Side-chain swaps in a nanobody against a BrnT family toxin

The target is a bacterial BrnT family toxin: MRIVDIIWRPEIIDKLSWKHGVTAEEVDQVLFGHPLFRKVQKGQIPGENVYAAFGRTESGRYLTVFFIYKQSREALVLTARDMDSSERKAYERR

The starting nanobody, numbered sequentially along its chain, is: QVQLQESGGGLVQAGGSLRLSCAASGSISSYLLVGWYRQAPGKEREFVATISRRGSINYADSVKGRFTISRDNAKNTVYLQMNSLKPEDTAVYYCAVYDARGVRRSGSGYYWGQGTQVTVSS

Here is the predicted structure of the unmutated complex.
Amino acid sequence: MRIVDIIWRPEIIDKLSWKHGVTAEEVDQVLFGHPLFRKVQKGQIPGENVYAAFGRTESGRYLTVFFIYKQSREALVLTARDMDSSERKAYERR
Amino acid sequence: QVQLQESGGGLVQAGGSLRLSCAASGSISSYLLVGWYRQAPGKEREFVATISRRGSINYADSVKGRFTISRDNAKNTVYLQMNSLKPEDTAVYYCAVYDARGVRRSGSGYYWGQGTQVTVSS
């Protein structure tokens, strides 16, 4: 999967900060680093499914980023949080 | 801190056009997002258009096909070309940049200009 850019909605940036303590820059670092991608579910729009990206920020933080992969190859970020233990274990085996 | 100065607002008849400019005091290419928001009297500030660091563009549904955002990184300027203007577009238009460093000060990470008035008469 190749992501050319991120589409940011302002309300998502606010949610990431208040609910998860995650910045939009940390999400950018994960998506444009070396993440592991996994399809999570079918999206509501045909050809635009929901994916997870598992990756590390520049500071070494382990994040899971949920996004819609648009037909334009842009990621519409839905949410992000720290990896849980099973996700981190799977990420480290890759 | 970045300083943002909007210009190009004014009074225009419905169906007309305006071009807004936003001059930034620093390099806009380093910000994750730059864009335009607007606030009509008695309403909350709403998203209009953004352009990302890598050039991806997002528009509010109400302006798609009528408004075009662009930027000139060498001039540190963001533009909003507004065509087919409607009375519903009447608002103060604000230039904004997103900077993660600002999340702790503003809660949202956005820095705002002072705004420019756009009035669309019927």

Every structure here is computed, and every verdict on binding is a prediction drawn from a modelled interface, not a measurement.

Q: What happens when the nanobody's CDR2 takes p.Arg54Lys and p.Ser56Arg together?

A: The variant comes out far behind the starting design in the prediction. Arg54 originally forms salt bridges with target Asp5 and Asp28 and lies against target Phe32, while Ser56 hydrogen-bonds to target Asp5 and Glu74. The variant cannot be placed reliably, and this pair alone cannot tell us which swap is responsible.

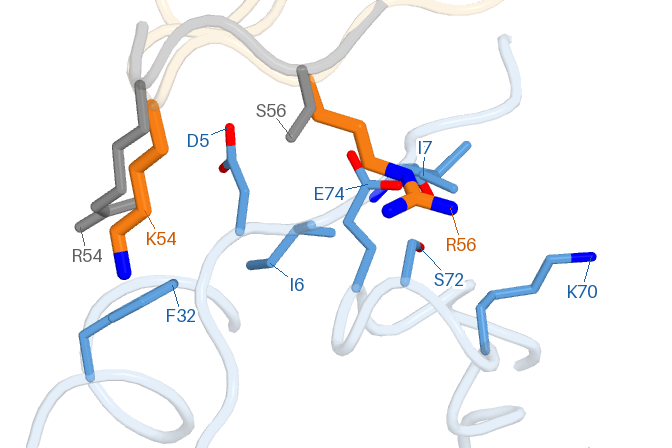
The swaps p.Arg54Lys and p.Ser56Arg are laid onto the earlier pose near target Asp5, Phe32 and Glu74, with old side chains gray, new ones orange and target residues blue. Dashes in these pictures mark polar contacts in a single prediction; the text goes by what most predictions agree on, which may be fewer bonds.

Q: And p.Arg54Lys by itself?

A: This too is expected to be a much weaker binder, with no dependable pose. Lysine keeps the positive charge, so charge alone seems insufficient. Arginine's broad, flat guanidinium group can probably span target Asp5 and Asp28 in a way that lysine's single amino group cannot.

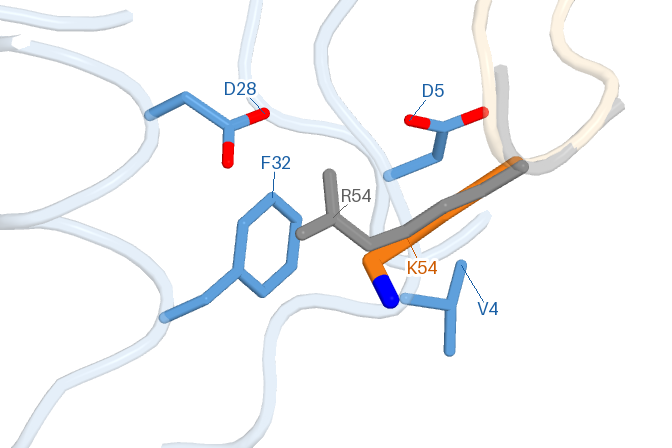
The swap p.Arg54Lys is shown with target Val4, Asp5, Asp28 and Phe32.

Q: What does p.Ser52Tyr do, in the same loop?

A: It is predicted to improve binding, and the variant becomes the best design so far. Serine hydrogen-bonds to target Asp5; tyrosine instead rests against target Ile7 and Trp8 and hydrogen-bonds to the Trp8 backbone. Binder Arg54 trades its Asp5 salt bridge for a backbone hydrogen bond, and binder Leu33 and Phe47 lose contact with target Trp8 and Pro10, respectively. A ring that covers nonpolar surface while anchoring its hydroxyl plausibly outweighs those losses.

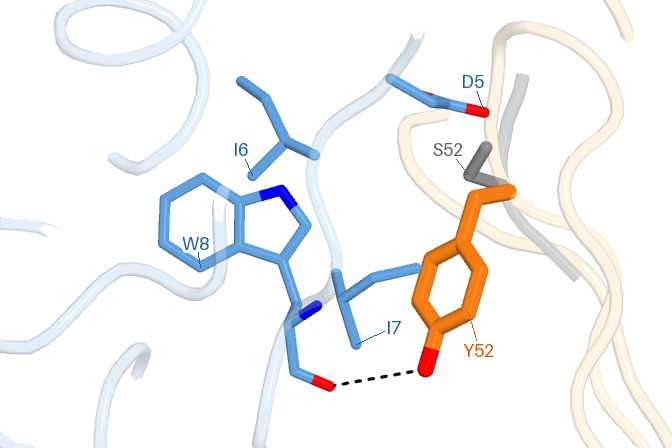
The swap p.Ser52Tyr is shown with target Asp5, Ile6, Ile7 and Trp8.

Q: With Tyr52 in place, how do p.Ala100Gly and p.Val103Leu fare in CDR3?

A: Together they come out ahead in the prediction, and both are carried forward. Alanine leans on target Glu25, whereas glycine makes backbone-to-backbone hydrogen bonds with target Ala24 and Glu25, perhaps because losing the methyl group allows a closer approach. Valine only grazes target Ser17; leucine gains a backbone hydrogen bond there and reaches target Thr23. Elsewhere, binder Arg54 regains its Asp5 salt bridge, while binder Leu32 leaves target Ala24 and binder Ser56 loses its side-chain bond to Asp5. Neither swap can be credited alone.

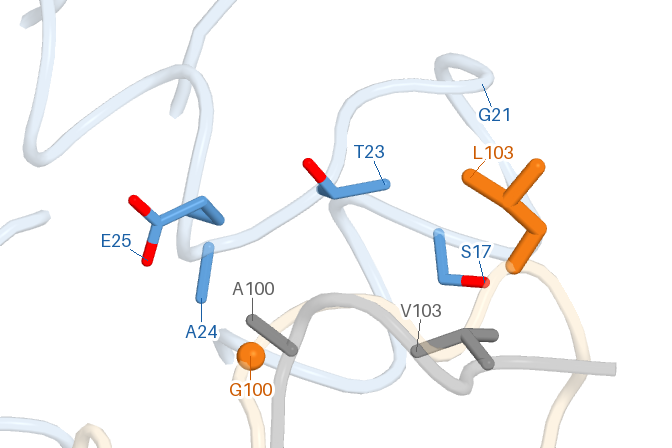
The swaps p.Ala100Gly and p.Val103Leu are shown with target Ser17, Thr23, Ala24 and Glu25.

Q: Back in CDR2, what follows from p.Gly55Val?

A: The swap is predicted to be very harmful. Gly55 makes a backbone hydrogen bond to target Asp5, and the valine variant finds no convincing fit. Glycine permits backbone angles that a branched residue resists, so valine may distort this turn or simply crowd it.

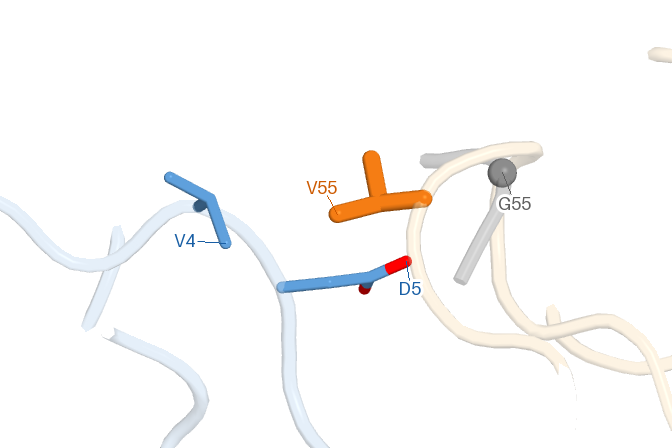
The swap p.Gly55Val is laid onto the earlier pose beside target Val4 and Asp5.

Q: What about a different aromatic ring in CDR2, p.Tyr52Trp?

A: It is expected to hurt badly. Tryptophan still touches target Trp8, but loses tyrosine's contact with target Ile7 and its hydrogen bond to the Trp8 backbone. Binder Leu32 also shifts from target Trp8 to Ala24, and binder Ser56 recovers its side-chain bond to target Asp5. Tyrosine's shape and hydroxyl apparently matter more than aromatic area.

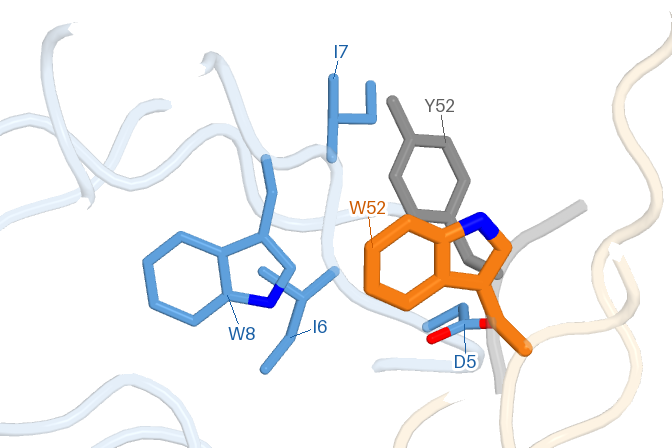
The swap p.Tyr52Trp is shown with target Asp5, Ile6, Ile7 and Trp8.

Q: How does the design respond to p.Arg104Asn in CDR3?

A: The swap is predicted to be harmless but brings no gain, so it is not kept. Both residues hydrogen-bond to target Ser17 through the backbone, which probably explains why the side chain matters little. Binder Leu103 adds a contact with target Gly21, to no evident effect.

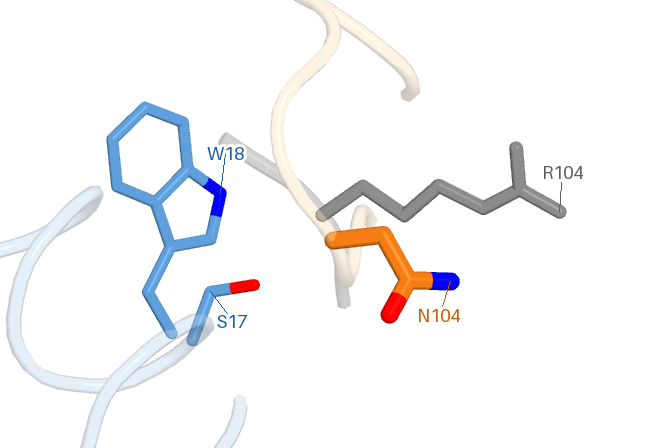
The swap p.Arg104Asn is shown with target Ser17 and Trp18.

Q: And its neighbour, p.Arg105Leu?

A: This variant comes out about level in the prediction, and arginine stays. Arg105 has no lasting contact with the target, while leucine meets target Asp14 and binder Arg104 now reaches target Pro10. However, binder Leu103 loses its bond to target Ser17 and its contact with Thr23, so gains and losses may cancel.

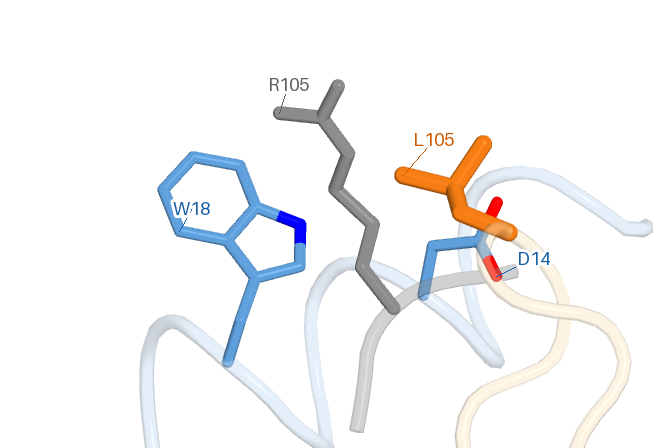
The swap p.Arg105Leu is shown near target Asp14 and Trp18, with the old binder laid onto the new pose.

Q: What is the effect of p.Ser56Val in CDR2?

A: It is predicted to impair binding severely. Valine keeps the backbone hydrogen bond to target Asp5 and sits against target Asp5, Ile7 and Glu74, but it cannot replace serine's hydrogen bond to Glu74. Covering acidic groups with a nonpolar side chain likely costs more than the added packing returns.

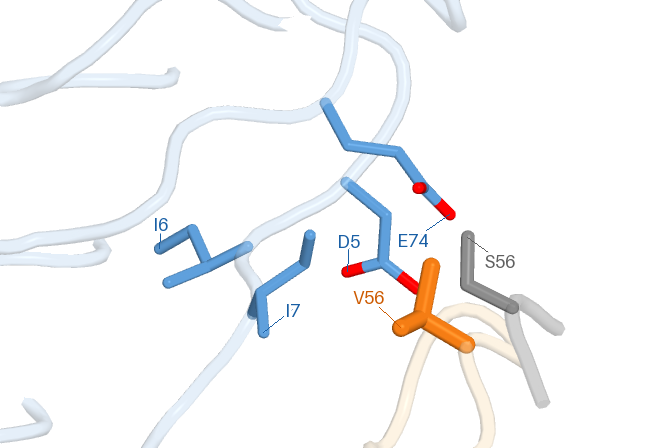
The swap p.Ser56Val is shown with target Asp5, Ile7 and Glu74.

Q: Turning to CDR1, how does p.Leu32Phe compare?

A: It comes out behind in the prediction. Leucine contacts target Trp8 and Asp28, and the ring extends this to Ala24 and Glu25. Binder Phe47 also regains target Pro10. But binder Tyr52 slides toward target Asp5 and Ile6, losing Ile7 and its bond to the Trp8 backbone, and binder Arg54 loses its backbone bond to Asp5. The extra bulk seems to unsettle CDR2.

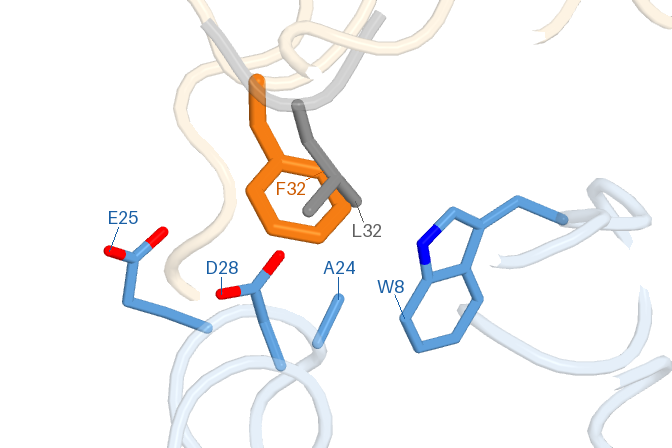
The swap p.Leu32Phe is shown with target Trp8, Ala24, Glu25 and Asp28.

Q: What comes of p.Arg54Phe in CDR2 with p.Asp99Asn in CDR3?

A: The pair is expected to give a far weaker binder, and no trustworthy pose emerges. Phenylalanine cannot make arginine's salt bridges with target Asp5 and Asp28, whereas binder Asp99 only brushes target Glu25. That makes position 54 the likelier cause, though the swaps are not separated.

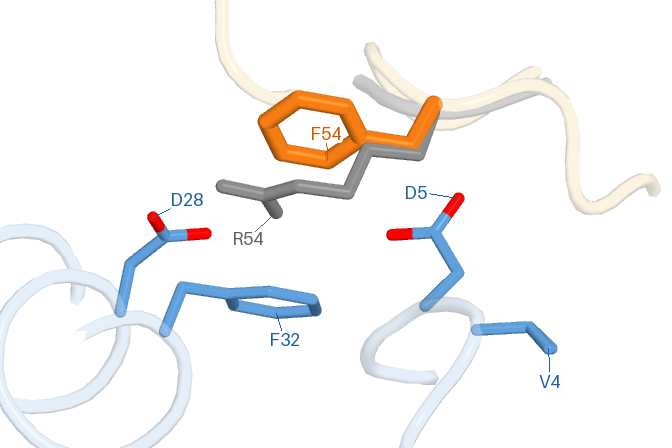
The swap p.Arg54Phe is laid onto the earlier pose near target Asp5, Asp28 and Phe32.

Q: And p.Tyr52Ile in CDR2 with p.Leu103Tyr in CDR3?

A: This variant falls far behind in the prediction, without a credible placement on the target. Isoleucine lacks the hydroxyl that suits Tyr52 to the target's Trp8 backbone, and a tyrosine may fit poorly where Leu103 meets target Ser17 and Thr23. Either swap, or both, could be responsible.

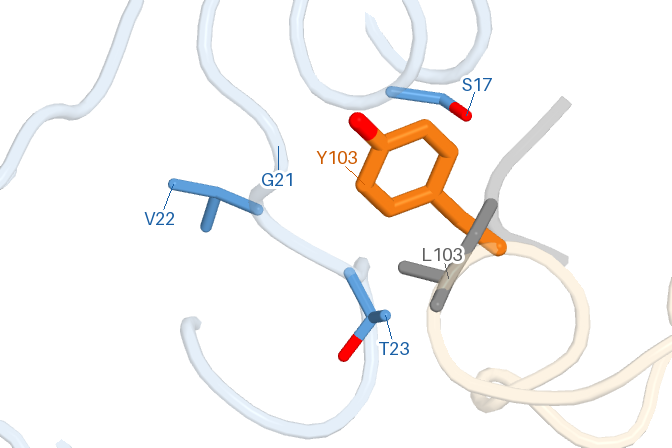
The swap p.Leu103Tyr is shown with target Ser17, Gly21, Val22 and Thr23.

Q: What does p.Leu32Gln do in CDR1?

A: It is predicted to be helpful, and joins the best design so far. Where leucine merely rests against target Trp8 and Asp28, glutamine hydrogen-bonds to Trp8, Glu25 and Asp28 and lies against Ala24 and Asp28. Its slender shape and polar amide appear to suit this partly acidic patch better than leucine or phenylalanine. Binder Ser56 regains its side-chain bond to target Asp5, and binder Tyr98 and Leu103 pick up target Ala24 and Gly21, respectively, although binder Arg54 loses its Asp5 salt bridge.

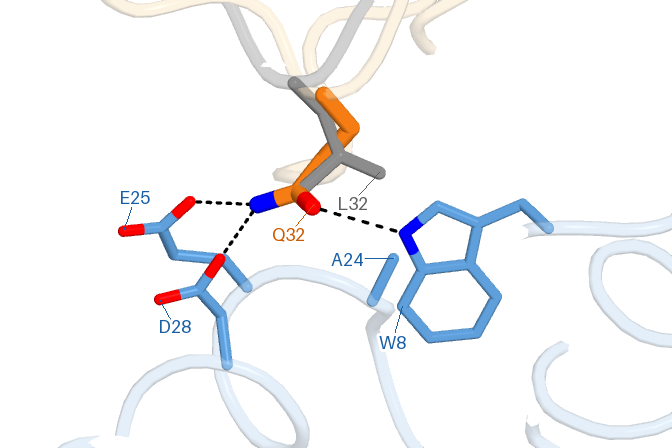
The swap p.Leu32Gln is shown with target Trp8, Ala24, Glu25 and Asp28.

Q: From there, how do p.Gln32Arg in CDR1 and p.Arg54His in CDR2 fare?

A: They are expected to hurt greatly, leaving the pose uncertain. Arginine might complement the target's acids, but may be too long to reproduce the hydrogen bonds of Gln32. Histidine, short and mostly uncharged, is unlikely to keep Arg54's salt bridge with target Asp28. Their separate effects remain unknown.

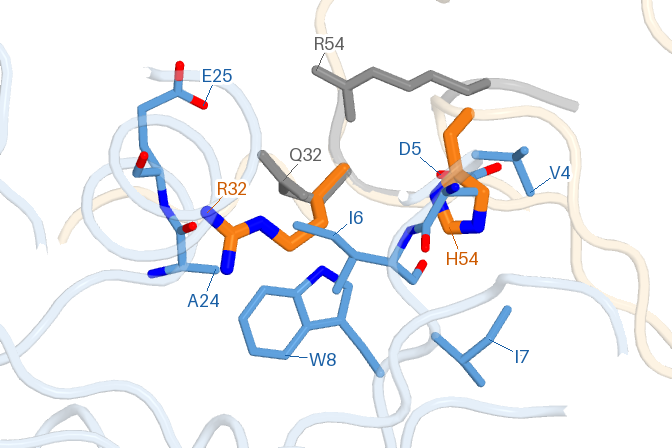
The swaps p.Gln32Arg and p.Arg54His are laid onto the earlier pose near target Asp5, Trp8, Ala24 and Glu25.

Q: What about p.Ser56Leu in CDR2?

A: Binding is predicted to be strongly impaired, and the variant has no settled pose. The Ser56 hydroxyl now bonds to both target Asp5 and Glu74, which leucine's side chain cannot do. As with valine, a larger nonpolar group seems ill suited to the space between these acids.

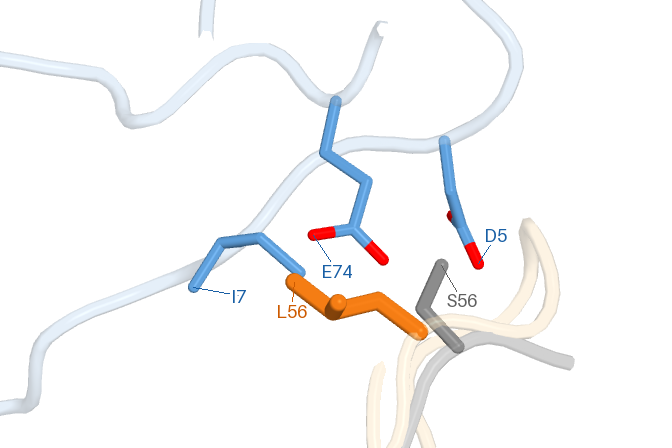
The swap p.Ser56Leu is laid onto the earlier pose near target Asp5, Ile7 and Glu74.

Q: How does p.Tyr110Asn play out in CDR3?

A: It comes out far behind in the prediction, with no reliable fit. Tyr110 only skims target Pro10 and Ile13, so its contacts do not explain so large a loss. The ring may support the shape of CDR3, but that is conjecture.

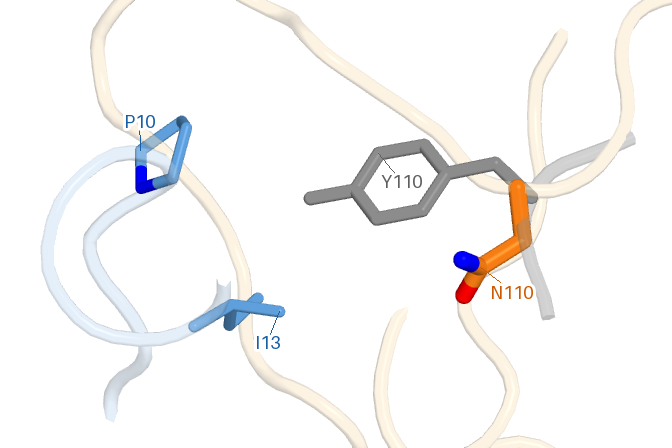
The swap p.Tyr110Asn is laid onto the earlier pose beside target Pro10 and Ile13.

Q: And p.Arg101Asn, in the same loop?

A: This is expected to be a much weaker binder. Arg101 lies along target Glu25, and the asparagine variant cannot be positioned with any certainty. A long, positive side chain may complement that acidic surface, although no salt bridge is modelled and the contact only partly explains the result.

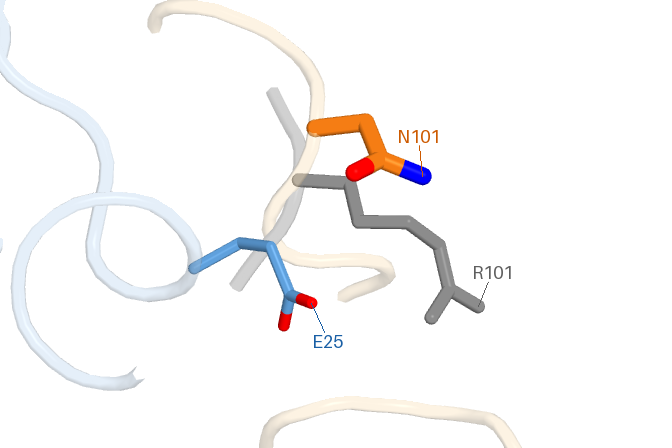
The swap p.Arg101Asn is shown with target Glu25.

Q: What happens with p.Arg54Asn in CDR2 and p.Arg105Lys in CDR3?

A: The combination is predicted to be very harmful and yields no believable pose. Asparagine has neither the charge for Arg54's salt bridge with target Asp28 nor its reach toward target Phe32. Binder Arg105 makes only glancing contact with target Ser17 and Trp18 and tolerated leucine earlier, so suspicion falls on position 54, without proof.

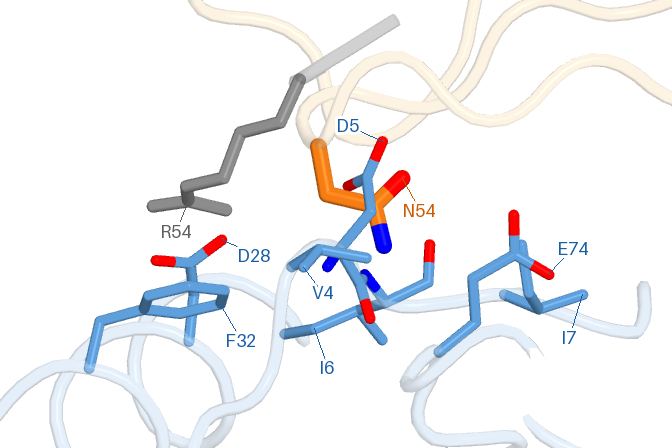
The swap p.Arg54Asn is laid onto the earlier pose near target Asp5, Asp28 and Phe32.

The best design overall carries p.Leu32Gln, p.Ser52Tyr, p.Ala100Gly and p.Val103Leu. It comes out far ahead of the start in the prediction, with a confidently modelled interface.

Its sequence is: QVQLQESGGGLVQAGGSLRLSCAASGSISSYQLVGWYRQAPGKEREFVATIYRRGSINYADSVKGRFTISRDNAKNTVYLQMNSLKPEDTAVYYCAVYDGRGLRRSGSGYYWGQGTQVTVSS

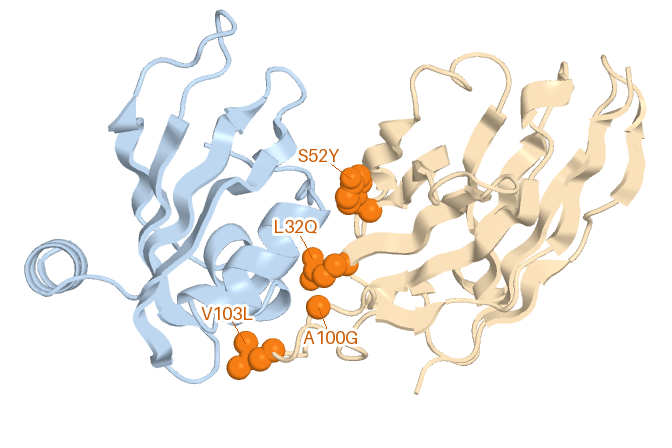
The whole final complex is shown with the target pale blue, the binder pale orange and the side chains that differ from the start as orange spheres.

For this target, the predictions favor meeting the acidic surface with well-fitted polar and positive groups. In CDR2, binder Arg53 forms salt bridges with target Glu25 and Asp28, though it is never varied, and Arg54 pairs with Asp28 while lying against target Asp5 and Phe32. Glycine at 55 and a small hydroxyl side chain at 56 suit target Asp5, with serine also bonding to Glu74. Tyrosine at 52 covers target Ile7 and Trp8 and bonds to the backbone, while glutamine at 32 links target Trp8, Glu25 and Asp28.

In CDR3, the predictions favor Gly100 and Leu103 as a pair along the target's stretch from Ser17 to Glu25, with Arg101 and Tyr110 retained; the untested Tyr98 contacts target Ile13 and Ala24. Binder positions 104 and 105 appear more forgiving. The predictions argue against replacing Arg54, even with lysine, and against valine at 55, nonpolar side chains at 56, tryptophan at 52 and phenylalanine at 32.